Client: How does a binder grip a site with so few polar groups to pair with? The target is a bacterial carboxymuconolactone decarboxylase family protein, and the site is a helical surface made largely of alanines and larger aliphatic residues.

Target sequence: MNGNLSEIQAELIAIGAAVAAGCEPCLRTHVRQARAIGLTDAELRMAVAVARKVKETPARLILEAAERLLAQGTESPAPPSESGCCG

Starting minibinder, 92 residues: SNLYANVMVGIISASVAEIQEFVQFVIDNDDDDFSDEVREHFEYALEHVRAYIDLLEDLQANEDLDDDEEEAVEDVIDQLEELEEKLEDLLS

Co-folded model of the target and the binder:
Amino acid sequence: MNGNLSEIQAELIAIGAAVAAGCEPCLRTHVRQARAIGLTDAELRMAVAVARKVKETPARLILEAAERLLAQGTESPAPPSESGCCG
Amino acid sequence: SNLYANVMVGIISASVAEIQEFVQFVIDNDDDDFSDEVREHFEYALEHVRAYIDLLEDLQANEDLDDDEEEAVEDVIDQLEELEEKLEDLLS
Repeated sequence: MNGNLSEIQAELIAIGAAVAAGCEPCLRTHVRQARAIGLTDAELRMAVAVARKVKETPARLILEAAERLLAQGTESPAPPSESGCCG
Repeated sequence: SNLYANVMVGIISASVAEIQEFVQFVIDNDDDDFSDEVREHFEYALEHVRAYIDLLEDLQANEDLDDDEEEAVEDVIDQLEELEEKLEDLLS
């Protein structure tokens, strides 16, 4: 068995959490530990990409909500919030 | 297994735990009413909880999940919905 899947997931999650928290010392430690158990650069980059999406989604949704609320203010001729499309 | 999905669920779970600890800390130290600053933090937490539900629902729609992965996602969604309800009650 090529290492414990649970251990692999735990290290990738720790890297993602360090990115989301903005903790560079945490990130440095967990990248070192992940490499020590054989995780690839591709796996590490994936964990970072997931962390970015987790961090960016609340920011995007709140900005979309703000645009909707400001469009309801009646004093602005702002267009209907098309940026609020969910997919 | 879907490693992408499992890592996303794990990262979101860590954030949920932090929010739960924050909310419990405030409740344990509540005098009477929450300060405006605390209420703003509850509102911010609620926005994150809602965003995480959206993310996980998108994950379910866009990824091929096995039964264990689907159960893990649903468990975290359930936790988020409970936290959403609790935050809404605290803010009401």

Consultant: Such a surface poses a problem of fit, since side chains must displace water without crowding each other. All structures and binding effects discussed here are computed, not measured. Each round changes the incumbent, the best binder so far, and is judged against it.

Client: Summarise the binding consequence of V7->I in the binder's first helix together with L55->H in its second.

Consultant: The starting design has no reliable placement on the target, so neither old residue has known partners. Reduced binding is predicted. The variant cannot be placed either, which leaves the cause open.

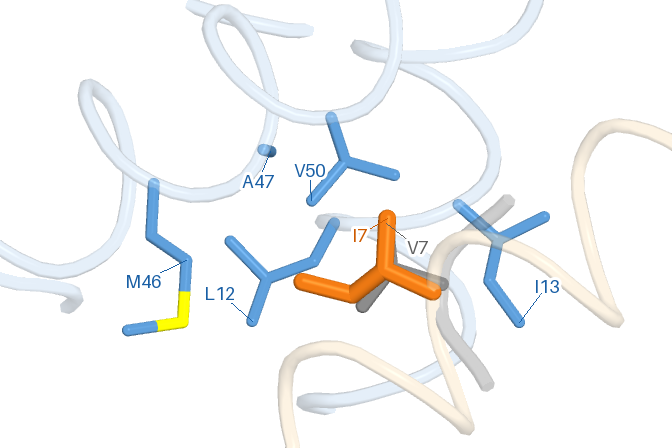
V7->I is shown with the old side chain gray, the new one orange, and target L12, I13, M46, A47 and V50 blue. Throughout, dashed lines are the polar contacts of just the one model drawn; the description keeps to bonds found in a majority of the models.

Client: After Y4->F and L55->A, how well does this binder bind?

Consultant: Probably less well than before, the predictions say. The binder gives up a hydroxyl and most of a leucine side chain, but with its position unresolved I cannot tell which matters.

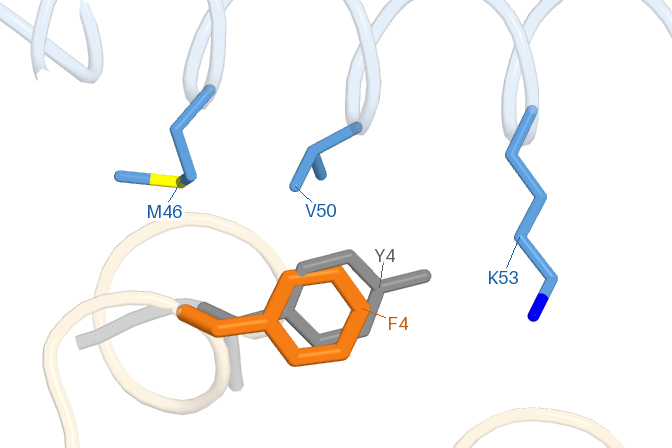
Y4->F appears beside target M46, V50 and K53.

Client: Is the effect of G10->A, in the first helix, on affinity positive, negative or null?

Consultant: About null, as computed. Alanine generally suits a helix better than glycine, but the binding geometry stays uncertain and the change is not kept.

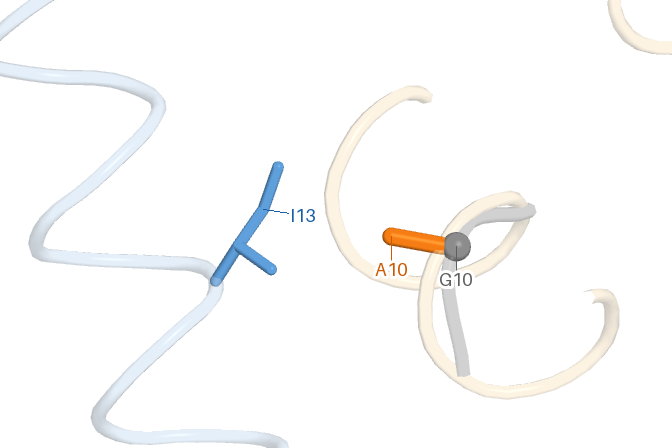
G10->A is shown near target I13, with the old binder laid onto the new pose.

Client: Is the variant with S1->K at the amino terminus, I12->N in the first helix and L55->M better, worse or the same as the incumbent?

Consultant: Worse, by prediction. Asparagine is polar and a poor helix former, which might contribute, but there are no dependable contacts to separate the three changes.

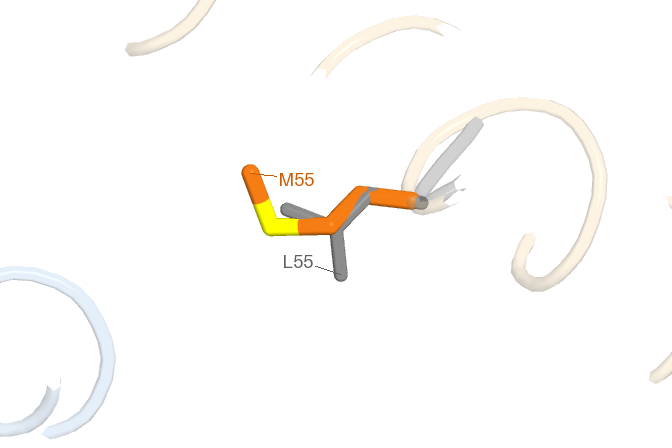
L55->M is shown with the old binder overlaid on the new pose and no target residue close enough to draw.

Client: What would you expect A51->M, in the second helix, to do to binding strength?

Consultant: I would expect it to weaken binding. There may be little room for a long side chain here, though no trustworthy complex supports that inference.

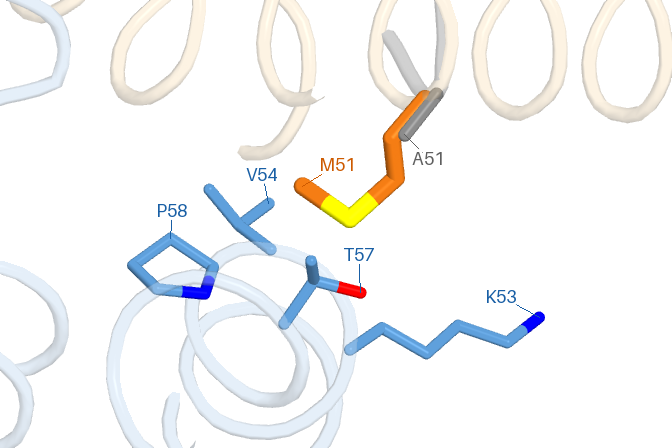
A51->M appears with target K53, V54, T57 and P58, the old binder superposed on the new pose.

Client: Sum up the consequence of L3->F in the first helix with E47->D in the second.

Consultant: Reduced predicted binding. One side chain grows aromatic and the other shortens while keeping its charge, but the binder still has no settled position to explain the loss.

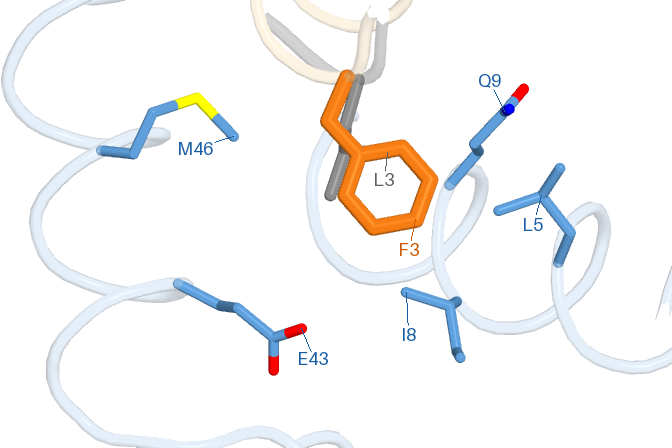
L3->F appears with target L5, I8, Q9, E43 and M46, the old binder laid onto the new pose.

Client: How well does it bind after L3->M and L55->F?

Consultant: Less well than before, as modelled, again without a clear geometry. Every replacement of binder L55 so far accompanies a loss, hinting that leucine is useful, although none comes alone. The starting design remains the incumbent.

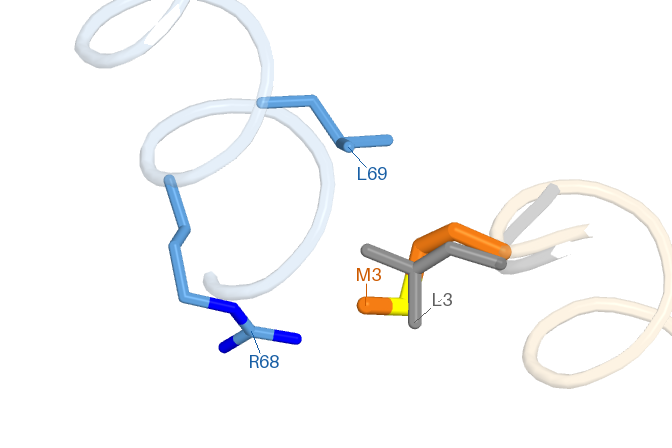
L3->M is shown near target R68 and L69, with the old binder overlaid on the new pose.

Client: Take N6->M and S15->M, both in the first helix. Is the effect on affinity positive, negative or null?

Consultant: Positive in the predictions, and this becomes the incumbent. The binder now has a definite placement: its M6 brushes target Q9 and I13, while its M15 rests on target A20. Flexible nonpolar side chains plausibly cover this surface better than short polar ones, which are costly to strip of water. The pair shares the credit.

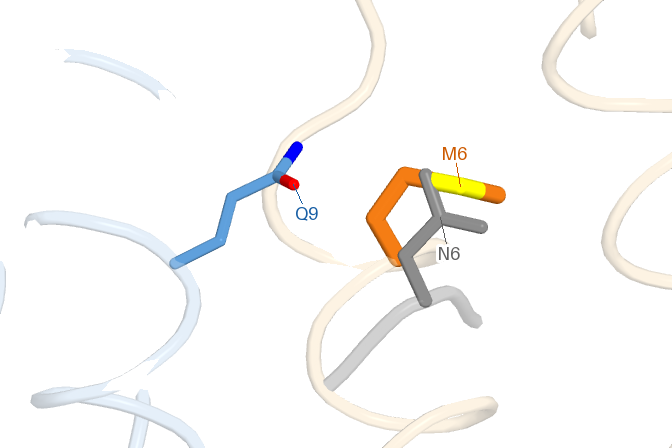
N6->M is shown beside target Q9.

Client: Is L3->M with E47->I better, worse or the same for binding?

Consultant: Beforehand, binder L3 lies against target L12 and M46, and binder E47 grazes target L61 and R68. The variant is predicted to be far better, and both changes carry forward.

Binder M3 now meets target L5, Q9 and L12, and binder I47 sits on target P58. Other contacts shift too: binder A51 gains target T57 and P58, and binder Y52 trades target T57 for V54. Binder M8 loses target K53, and binder H48 loses target L61. Isoleucine should suit the nonpolar proline ring better than a carboxylate and may reseat the second helix, but neither change is isolated.

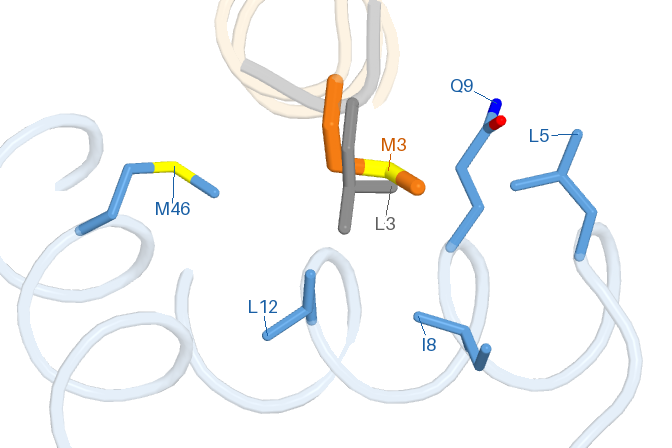
L3->M appears among target L5, I8, Q9, L12 and M46.

Client: What should E18->G, in the first helix, do to binding strength, if anything?

Consultant: Binder E18 has no lasting contact with the target. The expected effect is about nothing. Glycine makes no stable contact either, so the position seems to matter little to the interface. The incumbent keeps glutamate.

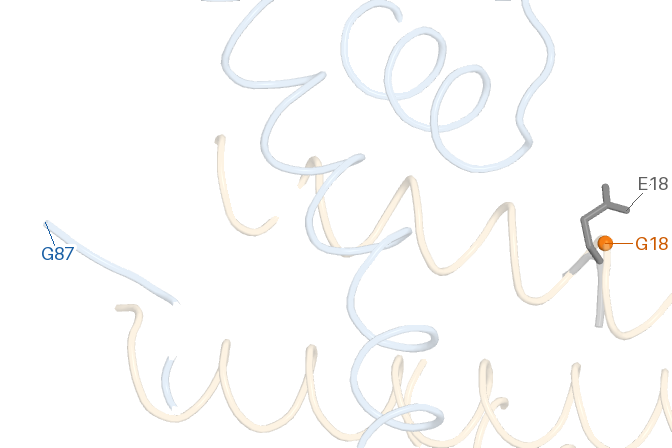
E18->G is shown with target G87.

Client: Summarise the consequence of V7->L together with E40->S and H41->N in the second helix.

Consultant: Binder V7 touches target L12, A47 and V50, while the other two have no consistent partner there. Enhanced binding is predicted, and all three changes join the incumbent.

Binder L7 keeps those contacts and adds target M46, and binder M3 exchanges target Q9 for M46. Binder S40 and N41 stay out of steady contact. Leucine's longer reach into this nonpolar patch is the likeliest reason, though indirect help from the others is possible.

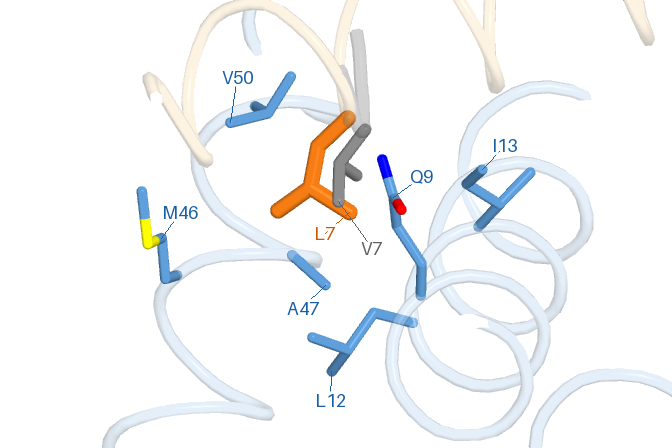
V7->L appears among target Q9, L12, I13, M46, A47 and V50.

Client: After D54->K in the second helix, how well does it bind?

Consultant: Binder D54 only skims target L61. Predicted binding is about as good as before. Lysine lies more fully against that leucine, presumably through its methylene chain, but a closer contact need not bring a net gain. Aspartate stays.

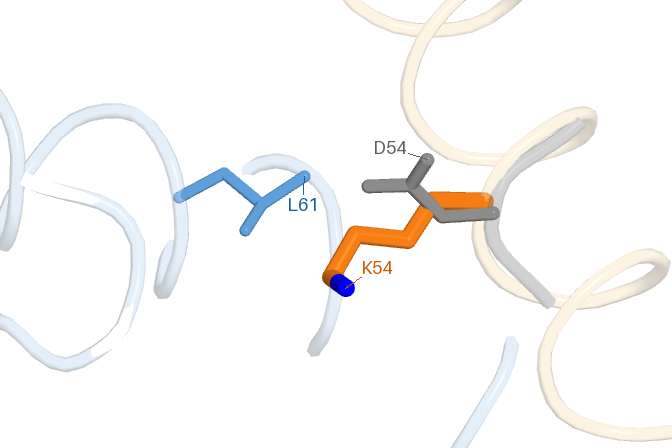
D54->K is shown beside target L61.

Client: Is the effect of L7->V with L55->T positive, negative or null?

Consultant: Binder L7 contacts target L12, M46, A47 and V50, and binder L55 covers target K53, V54 and T57. The computed effect on affinity is strongly negative.

Binder V7 reaches target L12, I13 and V50, and binder T55 is left with a hydrogen bond to target T57. Binder I47 loses target P58, while binder M3 regains target Q9. The hydrogen bond apparently cannot repay the nonpolar packing lost on both helices.

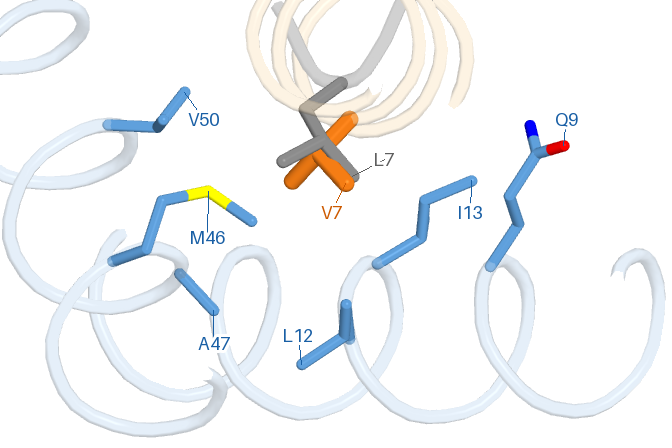
L7->V appears among target Q9, L12, I13, M46, A47 and V50.

Client: Is H48->W, in the second helix, better, worse or the same as the incumbent?

Consultant: Binder H48 leans on target P58. The variant is predicted to bind far worse. Tryptophan still meets that proline, and binder M15 loses target A17. The larger ring may be hard to accommodate, but the contacts alone do not explain so large a drop.

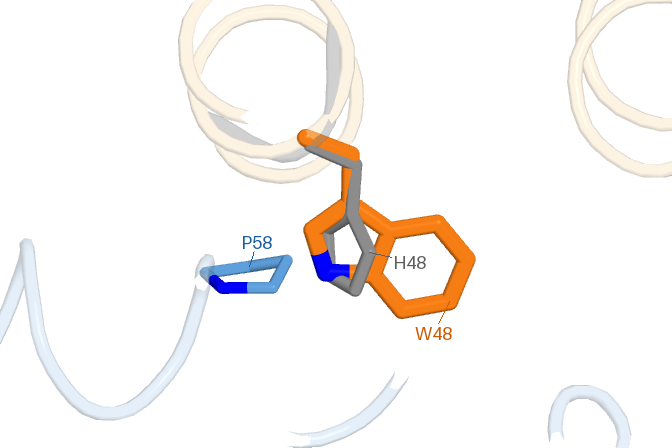
H48->W is shown beside target P58.

Client: What would you expect from G10->F together with Y44->F in the second helix?

Consultant: Binder G10 just reaches target I13, and binder Y44 has no regular target partner. I expect much weaker binding. Binder F10 presses against target Q9 and I13, while binder F44 remains without a partner. Since alanine is tolerated at position 10 in the starting design, I suspect the bulky ring wedges the surfaces apart, though the lost tyrosine hydroxyl could also matter.

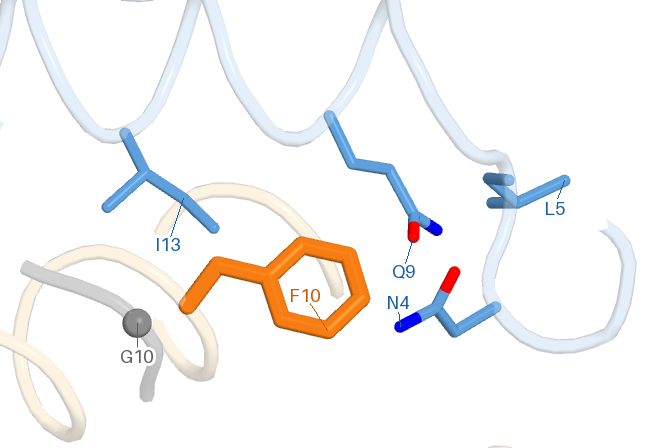
G10->F appears with target N4, L5, Q9 and I13.

Client: Give me the binding consequence of L7->A with D54->A.

Consultant: Binder L7 nestles among target L12, M46, A47 and V50, and binder D54 grazes target L61. Greatly reduced binding is predicted. Binder A7 makes only glancing contact with target Q9, M46 and V50, and binder A54 has no persistent contact. An underfilled patch at position 7 is the likelier cause, given how little the aspartate touches, but the changes are not separated.

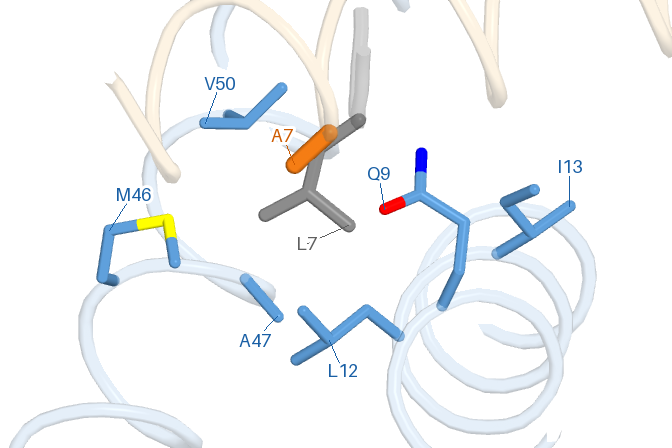
L7->A appears among target Q9, L12, I13, M46, A47 and V50.

Client: After H48->Q, how well does this binder bind?

Consultant: Binder H48 still rests on target P58 in the incumbent. Binding is predicted to be better than before, and the change is kept. Glutamine holds the proline contact, and binder Y44 now joins it there.

Binder M15 loses target A17, just as it does with tryptophan at position 48, so that loss cannot account for the opposite outcomes. A slimmer, flexible side chain may let the second helix settle around the proline more easily than either ring does.

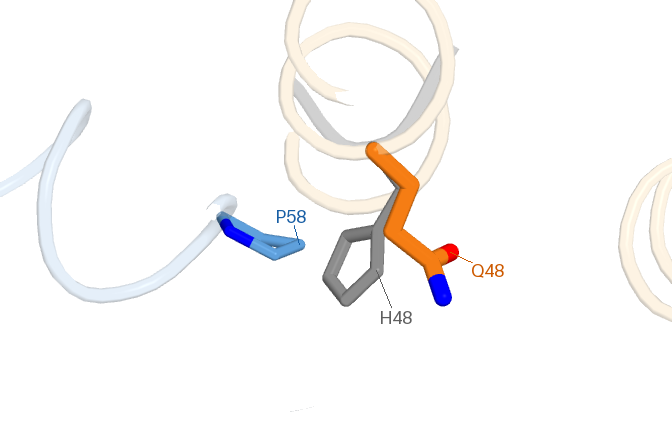
H48->Q is shown beside target P58.

Client: Which design is best overall?

Consultant: The one carrying L3->M, N6->M, V7->L, S15->M, E40->S, H41->N, E47->I and H48->Q. It has a confidently modelled interface and is predicted to bind far better than the start.

Final sequence: SNMYAMLMVGIISAMVAEIQEFVQFVIDNDDDDFSDEVRSNFEYALIQVRAYIDLLEDLQANEDLDDDEEEAVEDVIDQLEELEEKLEDLLS

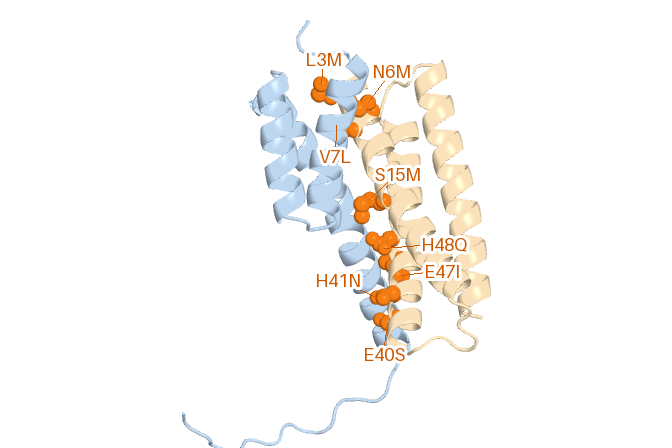
The whole final complex is shown with the target pale blue, the binder pale orange and the side chains that differ from the start as orange spheres.

Client: What does this target want from a binder?

Consultant: The predictions favor two helices presenting a mostly nonpolar face, with each side chain sized to its place. On the first, they favor leucine at binder position 7, against target L12, M46, A47 and V50. Methionines flank it: binder M3 on target M46, binder M6 on target Q9 and I13, and binder M15 on target A20 and A21. Binder I11 covers target G16, V50, A51 and V54, supported by binder Y4 and M8 on target V50 and binder I12 on target V54.

On the second helix, binder Y44, I47, Q48 and A51 surround target P58, with the isoleucine also reaching target I62. The favored pattern is aliphatic at 47, slim at 48 and small at 51. Binder Y52 meets target V54, and binder L55 spans target K53, V54 and T57.

The predictions argue against bulk at binder positions 48 and 51. Less certainly, because those changes come in combinations, they also argue against a large ring at 10, shortening L7 or replacing L55. Extra contacts or a new hydrogen bond are not enough on their own: what they favor is nonpolar packing that fills the available space without crowding it.